# Mutational analysis of a nanobody designed against ClpS

The target was the ATP-dependent Clp protease adapter protein ClpS from Cyanophyceae.

Target sequence: MSTSISTIEKPSVSTVRKIAPRYRVLLHNDDFNSMEYVVEALIETVPSLTAPQAIDIMMQTHNTGIGLVIVCEMEHAEFYCEGLKGKGLTSTIEPEE

Starting nanobody (VHH), numbered sequentially along the chain: QVQLQESGGGLVQPGGSLRLSCAASGSISSITAIGWYRQPPGKQREWVATILRLDTTFYADSVKGRFAISRDNAKNTVYLQMNDLKPEDTAVYYCNAKTSDRESWGQGTQVTVSS

Backbone model:
Amino acid sequence: MSTSISTIEKPSVSTVRKIAPRYRVLLHNDDFNSMEYVVEALIETVPSLTAPQAIDIMMQTHNTGIGLVIVCEMEHAEFYCEGLKGKGLTSTIEPEE
Amino acid sequence: QVQLQESGGGLVQPGGSLRLSCAASGSISSITAIGWYRQPPGKQREWVATILRLDTTFYADSVKGRFAISRDNAKNTVYLQMNDLKPEDTAVYYCNAKTSDRESWGQGTQVTVSS
């Protein structure tokens, strides 16, 4: 800590960066998993999703090839992406911007 | 387009049962999911249960074990069997159908659980 380091910002300057980057968790279409399995996997992996939300994601993925699962900080995005891959789905993450 | 008509609501005592029906017509082959939602007095509409094309079902935690959603494909009708009803289940119940790019809503049926 510099002469004023302990403060870490205080204020606006603090130790924390302005805003942590956000990442999109994406689901990619596949021909192997049923619609029902995809919905179940989404709900099990991302507990904040309701069944209607998971169904919408599944339909978007089926109809367009790619579905947006959630936008979150990198650690959570990596966790969800790996969880979806562990259930046999194809998932990636990308920066929101 | 898909049209939905709910029926089966009414007044029932706590602990009682009701079965709601949602009859679908129109472009029903495009429906991926049919669900039930409810709007309690003074609150926002909340999800209750959903059934997918191959009869996989999902339930909100507040109704698991008490409500059962089912479908009769010959009648194009989805049912919500509601058992062990409680005063907090009082709401207008709406049927919803999801297609690839649209939702359709019924007009609602009132369920009142009261001593």

All structures and binding changes described here were computational predictions, not experimental observations.

## Phe58→Thr

In terms of predicted binding, Phe58→Thr in CDR2 made the nanobody far inferior to the starting design, which remained the baseline. The phenyl ring had rested against target Val39, Glu40, Ile43 and Ala51, whereas threonine reached only Ala51. The short side chain probably left this largely nonpolar patch uncovered.

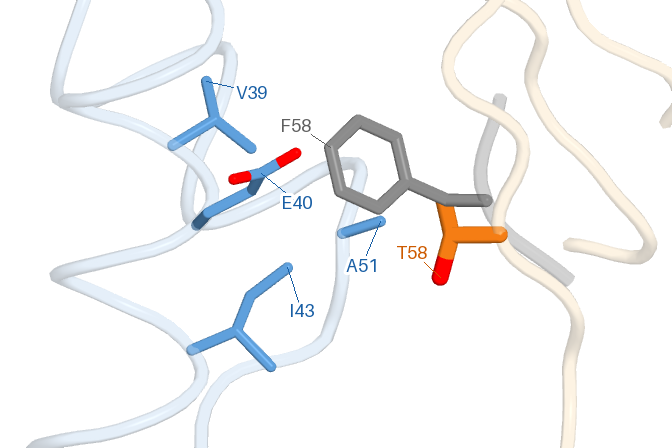
Phe58→Thr is shown with the old side chain in gray, the new one in orange, and target Val39, Glu40, Ile43 and Ala51 in blue. The close-ups each come from a single predicted structure, whose polar contacts are dashed; a bond that most other predictions lack is treated as absent in the text.

## Thr99→Trp

In the CDR3 mutant Thr99→Trp, modelled binding was roughly preserved, and the baseline was kept. Both side chains only grazed target Met59, so the large indole added no appreciable packing.

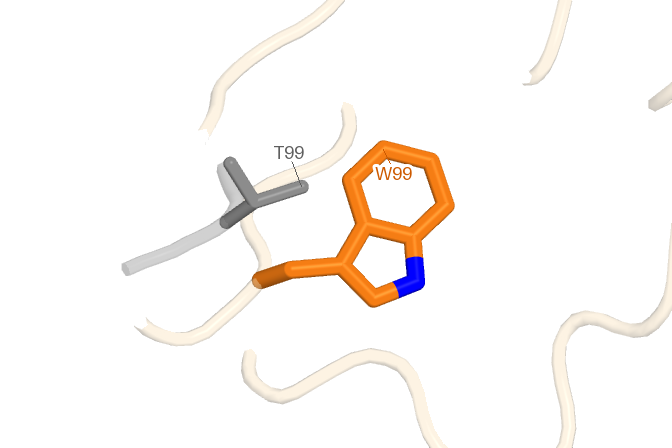
Thr99→Trp is shown with no target residue near enough to be drawn.

## Lys98→Pro

With Lys98→Pro in CDR3, computed binding went down sharply, and the mutation was discarded. Lysine had formed a salt bridge with target Asp56 and lain against Pro52 and Met59. The variant could not be placed reliably on the target, so its contacts were unknown. Proline, which restricts the backbone and lacks an amide hydrogen, may have distorted the base of the loop.

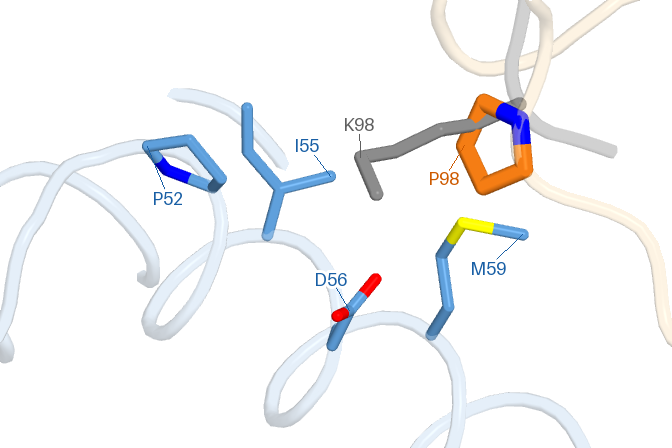
Lys98→Pro is shown with target Pro52, Ile55, Asp56 and Met59.

## Ser100→Tyr

The predicted outcome of Ser100→Tyr in CDR3 was a more stable complex, and this variant became the baseline. Serine had offered only a backbone hydrogen bond to target Asn63. Tyrosine kept that bond and added packing against target Met58, Met59 and His62. The gain plausibly came from the ring, since methionine and histidine both pack well against aromatic faces.

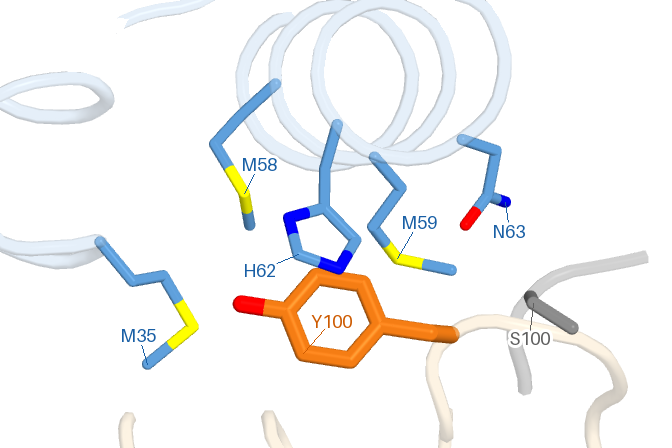
Ser100→Tyr is shown with target Met35, Met58, Met59, His62 and Asn63.

## Thr32→Phe

Expected binding after Thr32→Phe in CDR1 was better than that of the baseline, and the mutation was carried forward with Tyr100. Threonine had touched only target Met35, while phenylalanine also reached Glu36, Val39, Ile55, Met58 and Met59. The ring appeared to fill a mostly hydrophobic pocket between target helices. Elsewhere, binder Thr56 gained a hydrogen bond to target Glu40, and binder Tyr100 gained contact with target Met35.

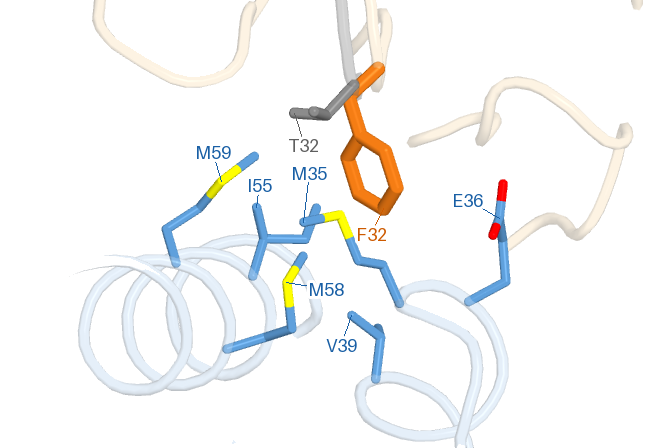
Thr32→Phe is shown among target Met35, Glu36, Val39, Ile55, Met58 and Met59.

## Phe58→Tyr

For binding to ClpS, Phe58→Tyr was predicted to leave the nanobody on par with the baseline, and it was not adopted. Tyrosine retained the contacts with target Ile43 and Ala51 but lost Val39, as did binder Leu52. An aromatic ring that still reached Ile43 seemed sufficient here.

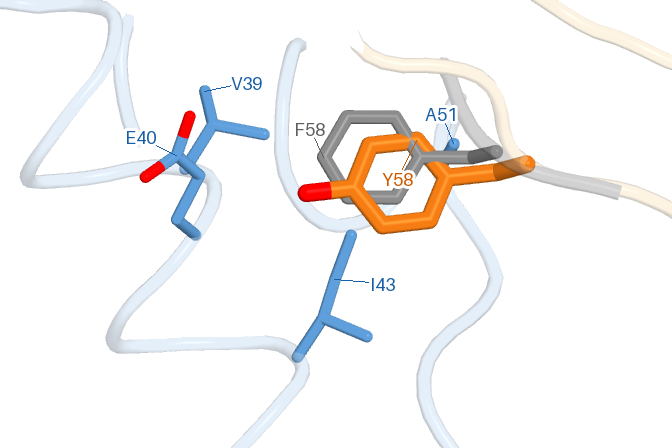
Phe58→Tyr is shown with target Val39, Glu40, Ile43 and Ala51.

## Ala33→Met/Leu52→Phe/Thr56→Ser

In the mutant Ala33→Met/Leu52→Phe/Thr56→Ser, computed binding was greatly diminished, and the baseline stood. Ala33 in CDR1 had only brushed target Ile55. In CDR2, Leu52 had contacted target Glu36, Val39 and Ile55, and Thr56 had hydrogen-bonded to target Glu40. No reliable bound arrangement emerged for the variant. The two enlarged side chains may have crowded the interface, but no single mutation could be blamed.

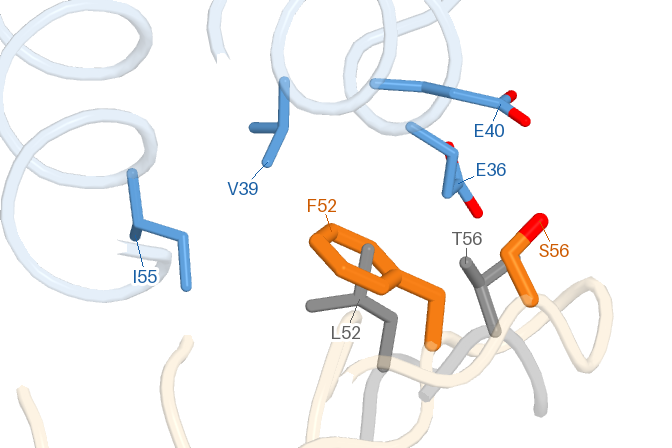
Leu52→Phe/Thr56→Ser is shown with target Glu36, Val39, Glu40 and Ile55.

## Phe58→Asn

With Phe58→Asn, predicted binding went down, so phenylalanine was retained. Asparagine lay against target Thr50 and Ala51 and hydrogen-bonded to the Ala51 backbone, but gave up Val39 and Ile43. Binder Trp47 also lost contact with target Ala51, and binder Lys98 lost its salt bridge. The new polar bond apparently did not make up for the missing ring.

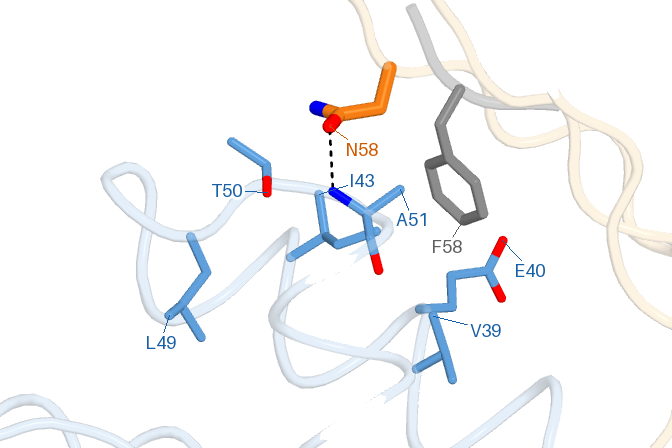
Phe58→Asn is shown with target Val39, Glu40, Ile43, Leu49, Thr50 and Ala51.

## Thr50→Met

The modelled outcome of Thr50→Met in the binder's CDR2 was a strongly destabilized complex, and the mutation was dropped. Threonine had sat at the limit of contact with target Ala51, Pro52 and Ile55. Methionine packed against the latter two, while binder Leu52 lost target Val39. These contacts did not explain so large a penalty, although the longer side chain may have had too little room.

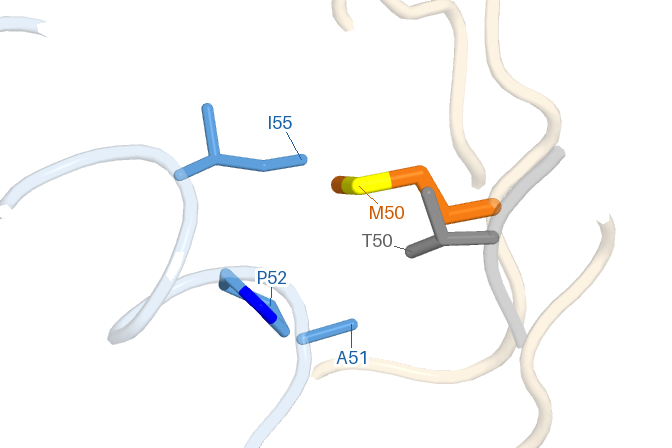
Binder Thr50→Met is shown with target Ala51, Pro52 and Ile55.

## Phe58→Val

Predicted binding after Phe58→Val was far worse than that of the baseline, which was kept. Valine held on to target Ala51 but reached neither Val39 nor Ile43. It fared like the similarly shaped threonine, suggesting that hydrophobicity without reach was not enough at this position.

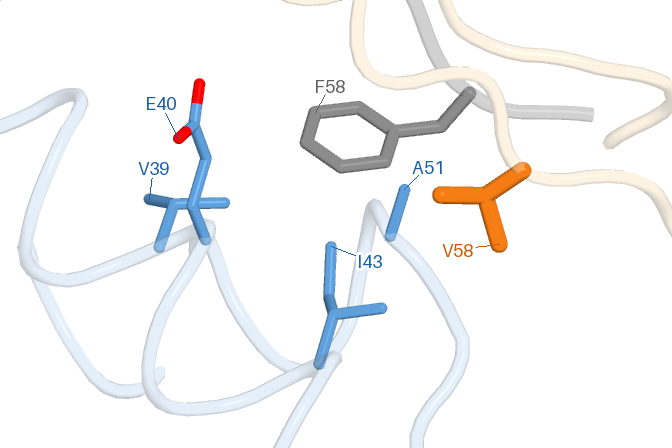
Phe58→Val is shown with target Val39, Glu40, Ile43 and Ala51.

## Phe32→Tyr

In terms of computed binding, Phe32→Tyr made the nanobody far inferior to the baseline and was rejected. Tyrosine kept target Met35, Ile55 and Met59 but lost Glu36, Val39 and Met58. The hydrogen bond from binder Thr56 to target Glu40 also disappeared, as did the contact of binder Tyr100 with target Met35. The pocket probably could not accommodate the added hydroxyl, which needs both space and a polar partner.

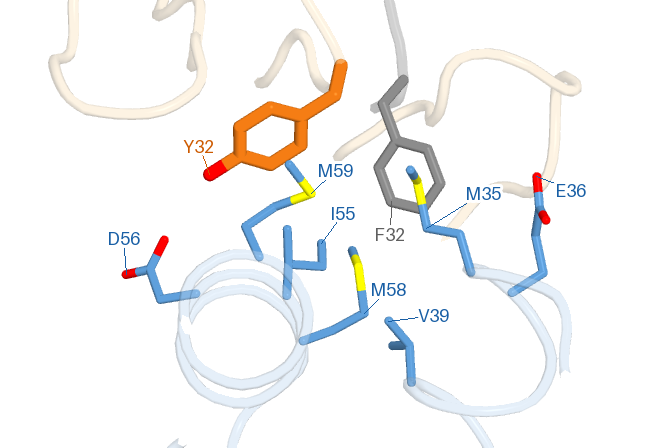
Phe32→Tyr is shown with target Met35, Glu36, Val39, Ile55, Asp56, Met58 and Met59.

## Lys98→Arg/Thr99→Leu/Arg102→Gly

In the CDR3 mutant Lys98→Arg/Thr99→Leu/Arg102→Gly, predicted binding was enhanced, and all three mutations joined Phe32 and Tyr100 in the baseline. Arg98 preserved the salt bridge to target Asp56 and added packing against Ile55. Binder residue 99 still only skimmed target Met59, and residue 102 made no persistent contact before or after. The added packing may have helped, as may a change in loop conformation, but the individual contributions were not separated.

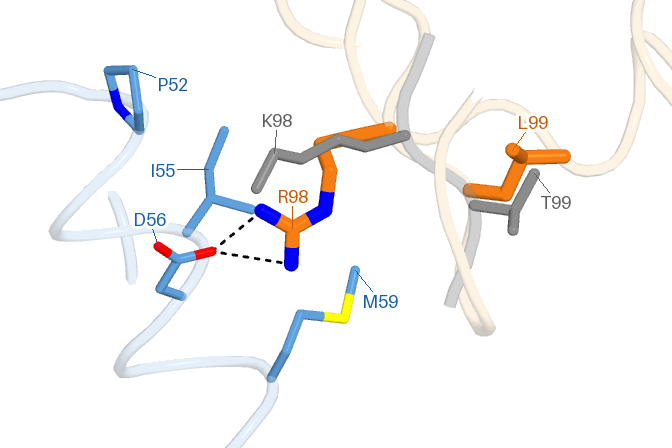
Lys98→Arg/Thr99→Leu is shown with target Pro52, Ile55, Asp56 and Met59.

## Phe32→Thr

With the reversion Phe32→Thr, modelled binding fell steeply, and the baseline was unchanged. Of the pocket that phenylalanine had occupied, threonine touched only target Met59. A backbone hydrogen bond gained between binder Leu54 and target Glu36 did not compensate, which indicated that the ring still mattered alongside the altered CDR3.

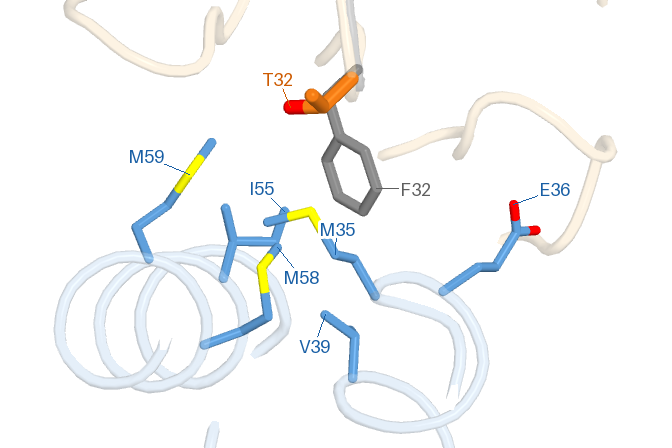
Phe32→Thr is shown with target Met35, Glu36, Val39, Ile55, Met58 and Met59.

## Phe32→Tyr in the Arg98/Leu99/Gly102 background

The computed outcome of Phe32→Tyr in this background was a much less stable complex, and phenylalanine stayed. Tyrosine again lost target Glu36, Val39 and Met58, and binder Thr56 again lost its hydrogen bond. Binder Thr50 and Arg98 also parted from target Ala51 and Ile55, respectively. A poor fit in the pocket thus seemed to disturb the other two loops.

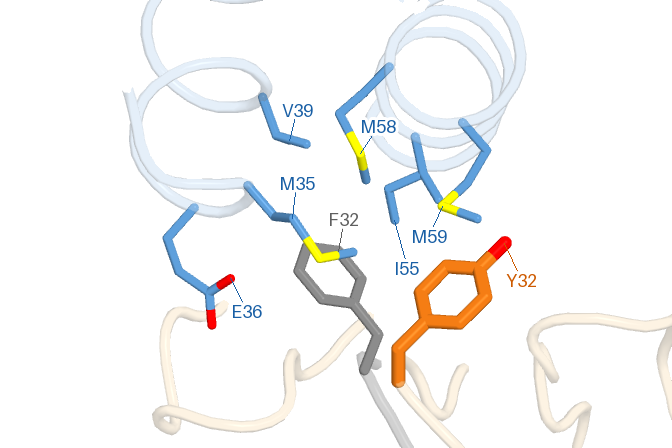
Phe32→Tyr is shown with target Met35, Glu36, Val39, Ile55, Met58 and Met59.

## Phe32→Met/Phe58→Trp/Arg98→Ser

Expected binding after Phe32→Met/Phe58→Trp/Arg98→Ser was far worse than that of the baseline, and none of the mutations was kept. Binder Met32 contacted target Met35, Ile55 and Met58 but missed Glu36, Val39 and Met59. Trp58 covered the same target residues as phenylalanine had, while Ser98 lost the salt bridge and scarcely reached target Ile55. Incomplete filling of the pocket was a plausible cause, though it was not tested alone.

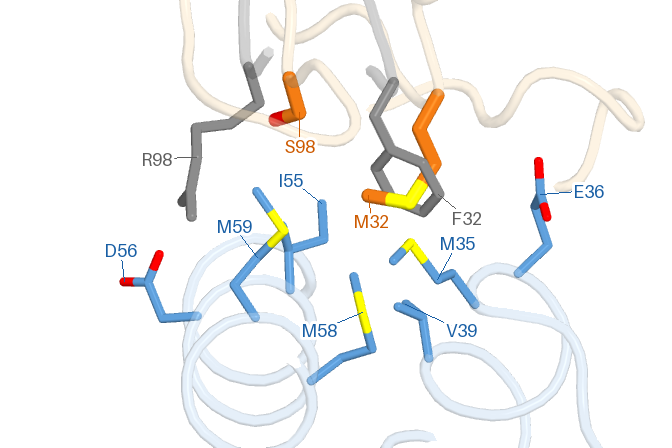
Phe32→Met/Arg98→Ser is shown with target Met35, Glu36, Val39, Ile55, Asp56, Met58 and Met59.

## Phe32→Glu/Leu54→Tyr/Arg98→His

For target binding, Phe32→Glu/Leu54→Tyr/Arg98→His was predicted to make the nanobody much inferior to the baseline, and it was set aside. Binder Glu32 kept only target Met35 and Met59, and Tyr54 in CDR2 lay against target Glu36, as leucine had. His98 replaced the salt bridge to target Asp56 with a hydrogen bond, and binder Glu103 came near that same negative charge. A carboxylate in the nonpolar pocket and the charge repulsion could both have contributed.

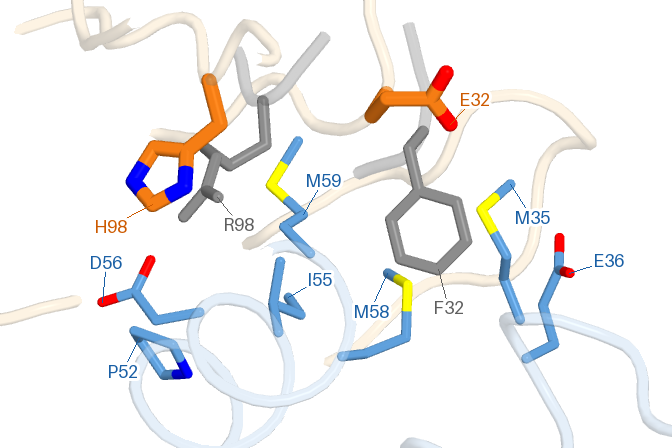
Phe32→Glu/Arg98→His is shown with target Met35, Glu36, Pro52, Ile55, Asp56, Met58 and Met59.

## Phe32→Leu/Leu52→Ser/Leu54→Met

In the mutant Phe32→Leu/Leu52→Ser/Leu54→Met, modelled binding was severely diminished, and the baseline was retained. Binder Leu32 made only marginal contact with target Met35. Ser52 lost the packing on target Val39 and found no stable replacement, while Met54 maintained the contact with target Glu36. Reduced nonpolar contact at positions 32 and 52 was a likely explanation, although the three effects could not be disentangled.

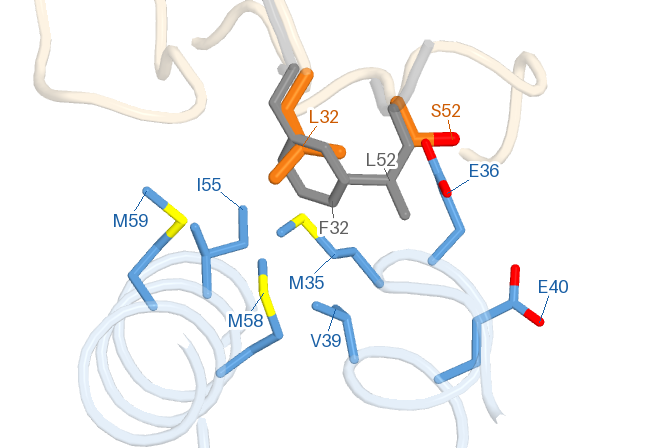
Phe32→Leu/Leu52→Ser is shown with target Met35, Glu36, Val39, Glu40, Ile55, Met58 and Met59.

## Arg98→Thr

With Arg98→Thr, predicted binding stayed about level, and arginine remained in the baseline. Threonine gave up the salt bridge to target Asp56 and only lightly touched Ile55 and Met59. The salt bridge therefore appeared dispensable in this background. This favored a backbone explanation for the proline result and cautioned against crediting Arg98 alone for the earlier gain from three CDR3 mutations.

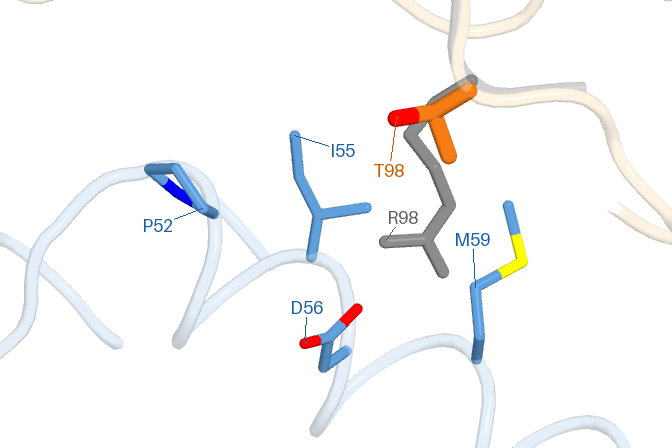
Arg98→Thr is shown with target Pro52, Ile55, Asp56 and Met59.

## Thr32→Phe/Lys98→Arg/Thr99→Leu/Ser100→Tyr/Arg102→Gly

The best design overall carried these five mutations. It was predicted to bind far better than the starting nanobody, and its interface was modelled with confidence.

Final sequence: QVQLQESGGGLVQPGGSLRLSCAASGSISSIFAIGWYRQPPGKQREWVATILRLDTTFYADSVKGRFAISRDNAKNTVYLQMNDLKPEDTAVYYCNARLYDGESWGQGTQVTVSS

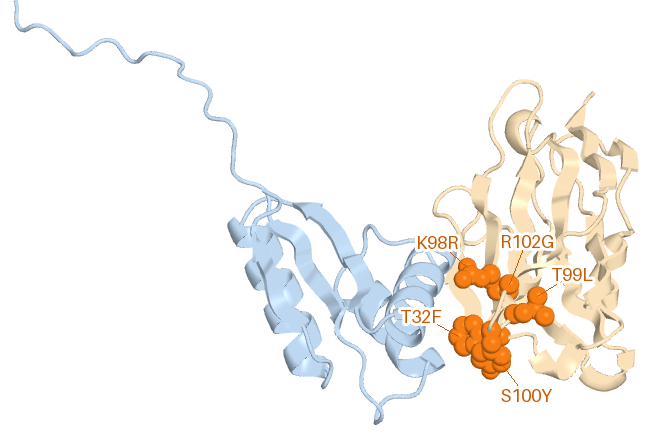
The whole final complex is shown with the target in pale blue, the binder in pale orange, and the side chains that differ from the start as orange spheres.

The predictions favored aromatic side chains on the nonpolar faces of the ClpS helices. Binder position 32 was best served by phenylalanine, set among target Met35, Val39, Ile55, Met58 and Met59. Position 58 called for a ring spanning target Ile43 and Ala51, either phenylalanine or tyrosine. Tyrosine was preferred to serine at position 100, although its contacts varied and it packed only against target Met35 in the final model.

Around these positions, framework Tyr37 and Trp47 met target Pro52. In CDR2, Thr50, Leu52 and Leu54 contacted target Ala51, Val39 and Glu36, respectively, and Thr56 hydrogen-bonded to target Glu40. Binder Arg98 paired with target Asp56, but threonine served about as well, and position 99 tolerated bulk.

The predictions disfavored tyrosine or threonine at binder position 32, short side chains at 58, methionine at 50 and proline at 98. Methionine, leucine and glutamate at 32, and replacements of Leu52, also fared poorly, though these were tested only alongside other mutations.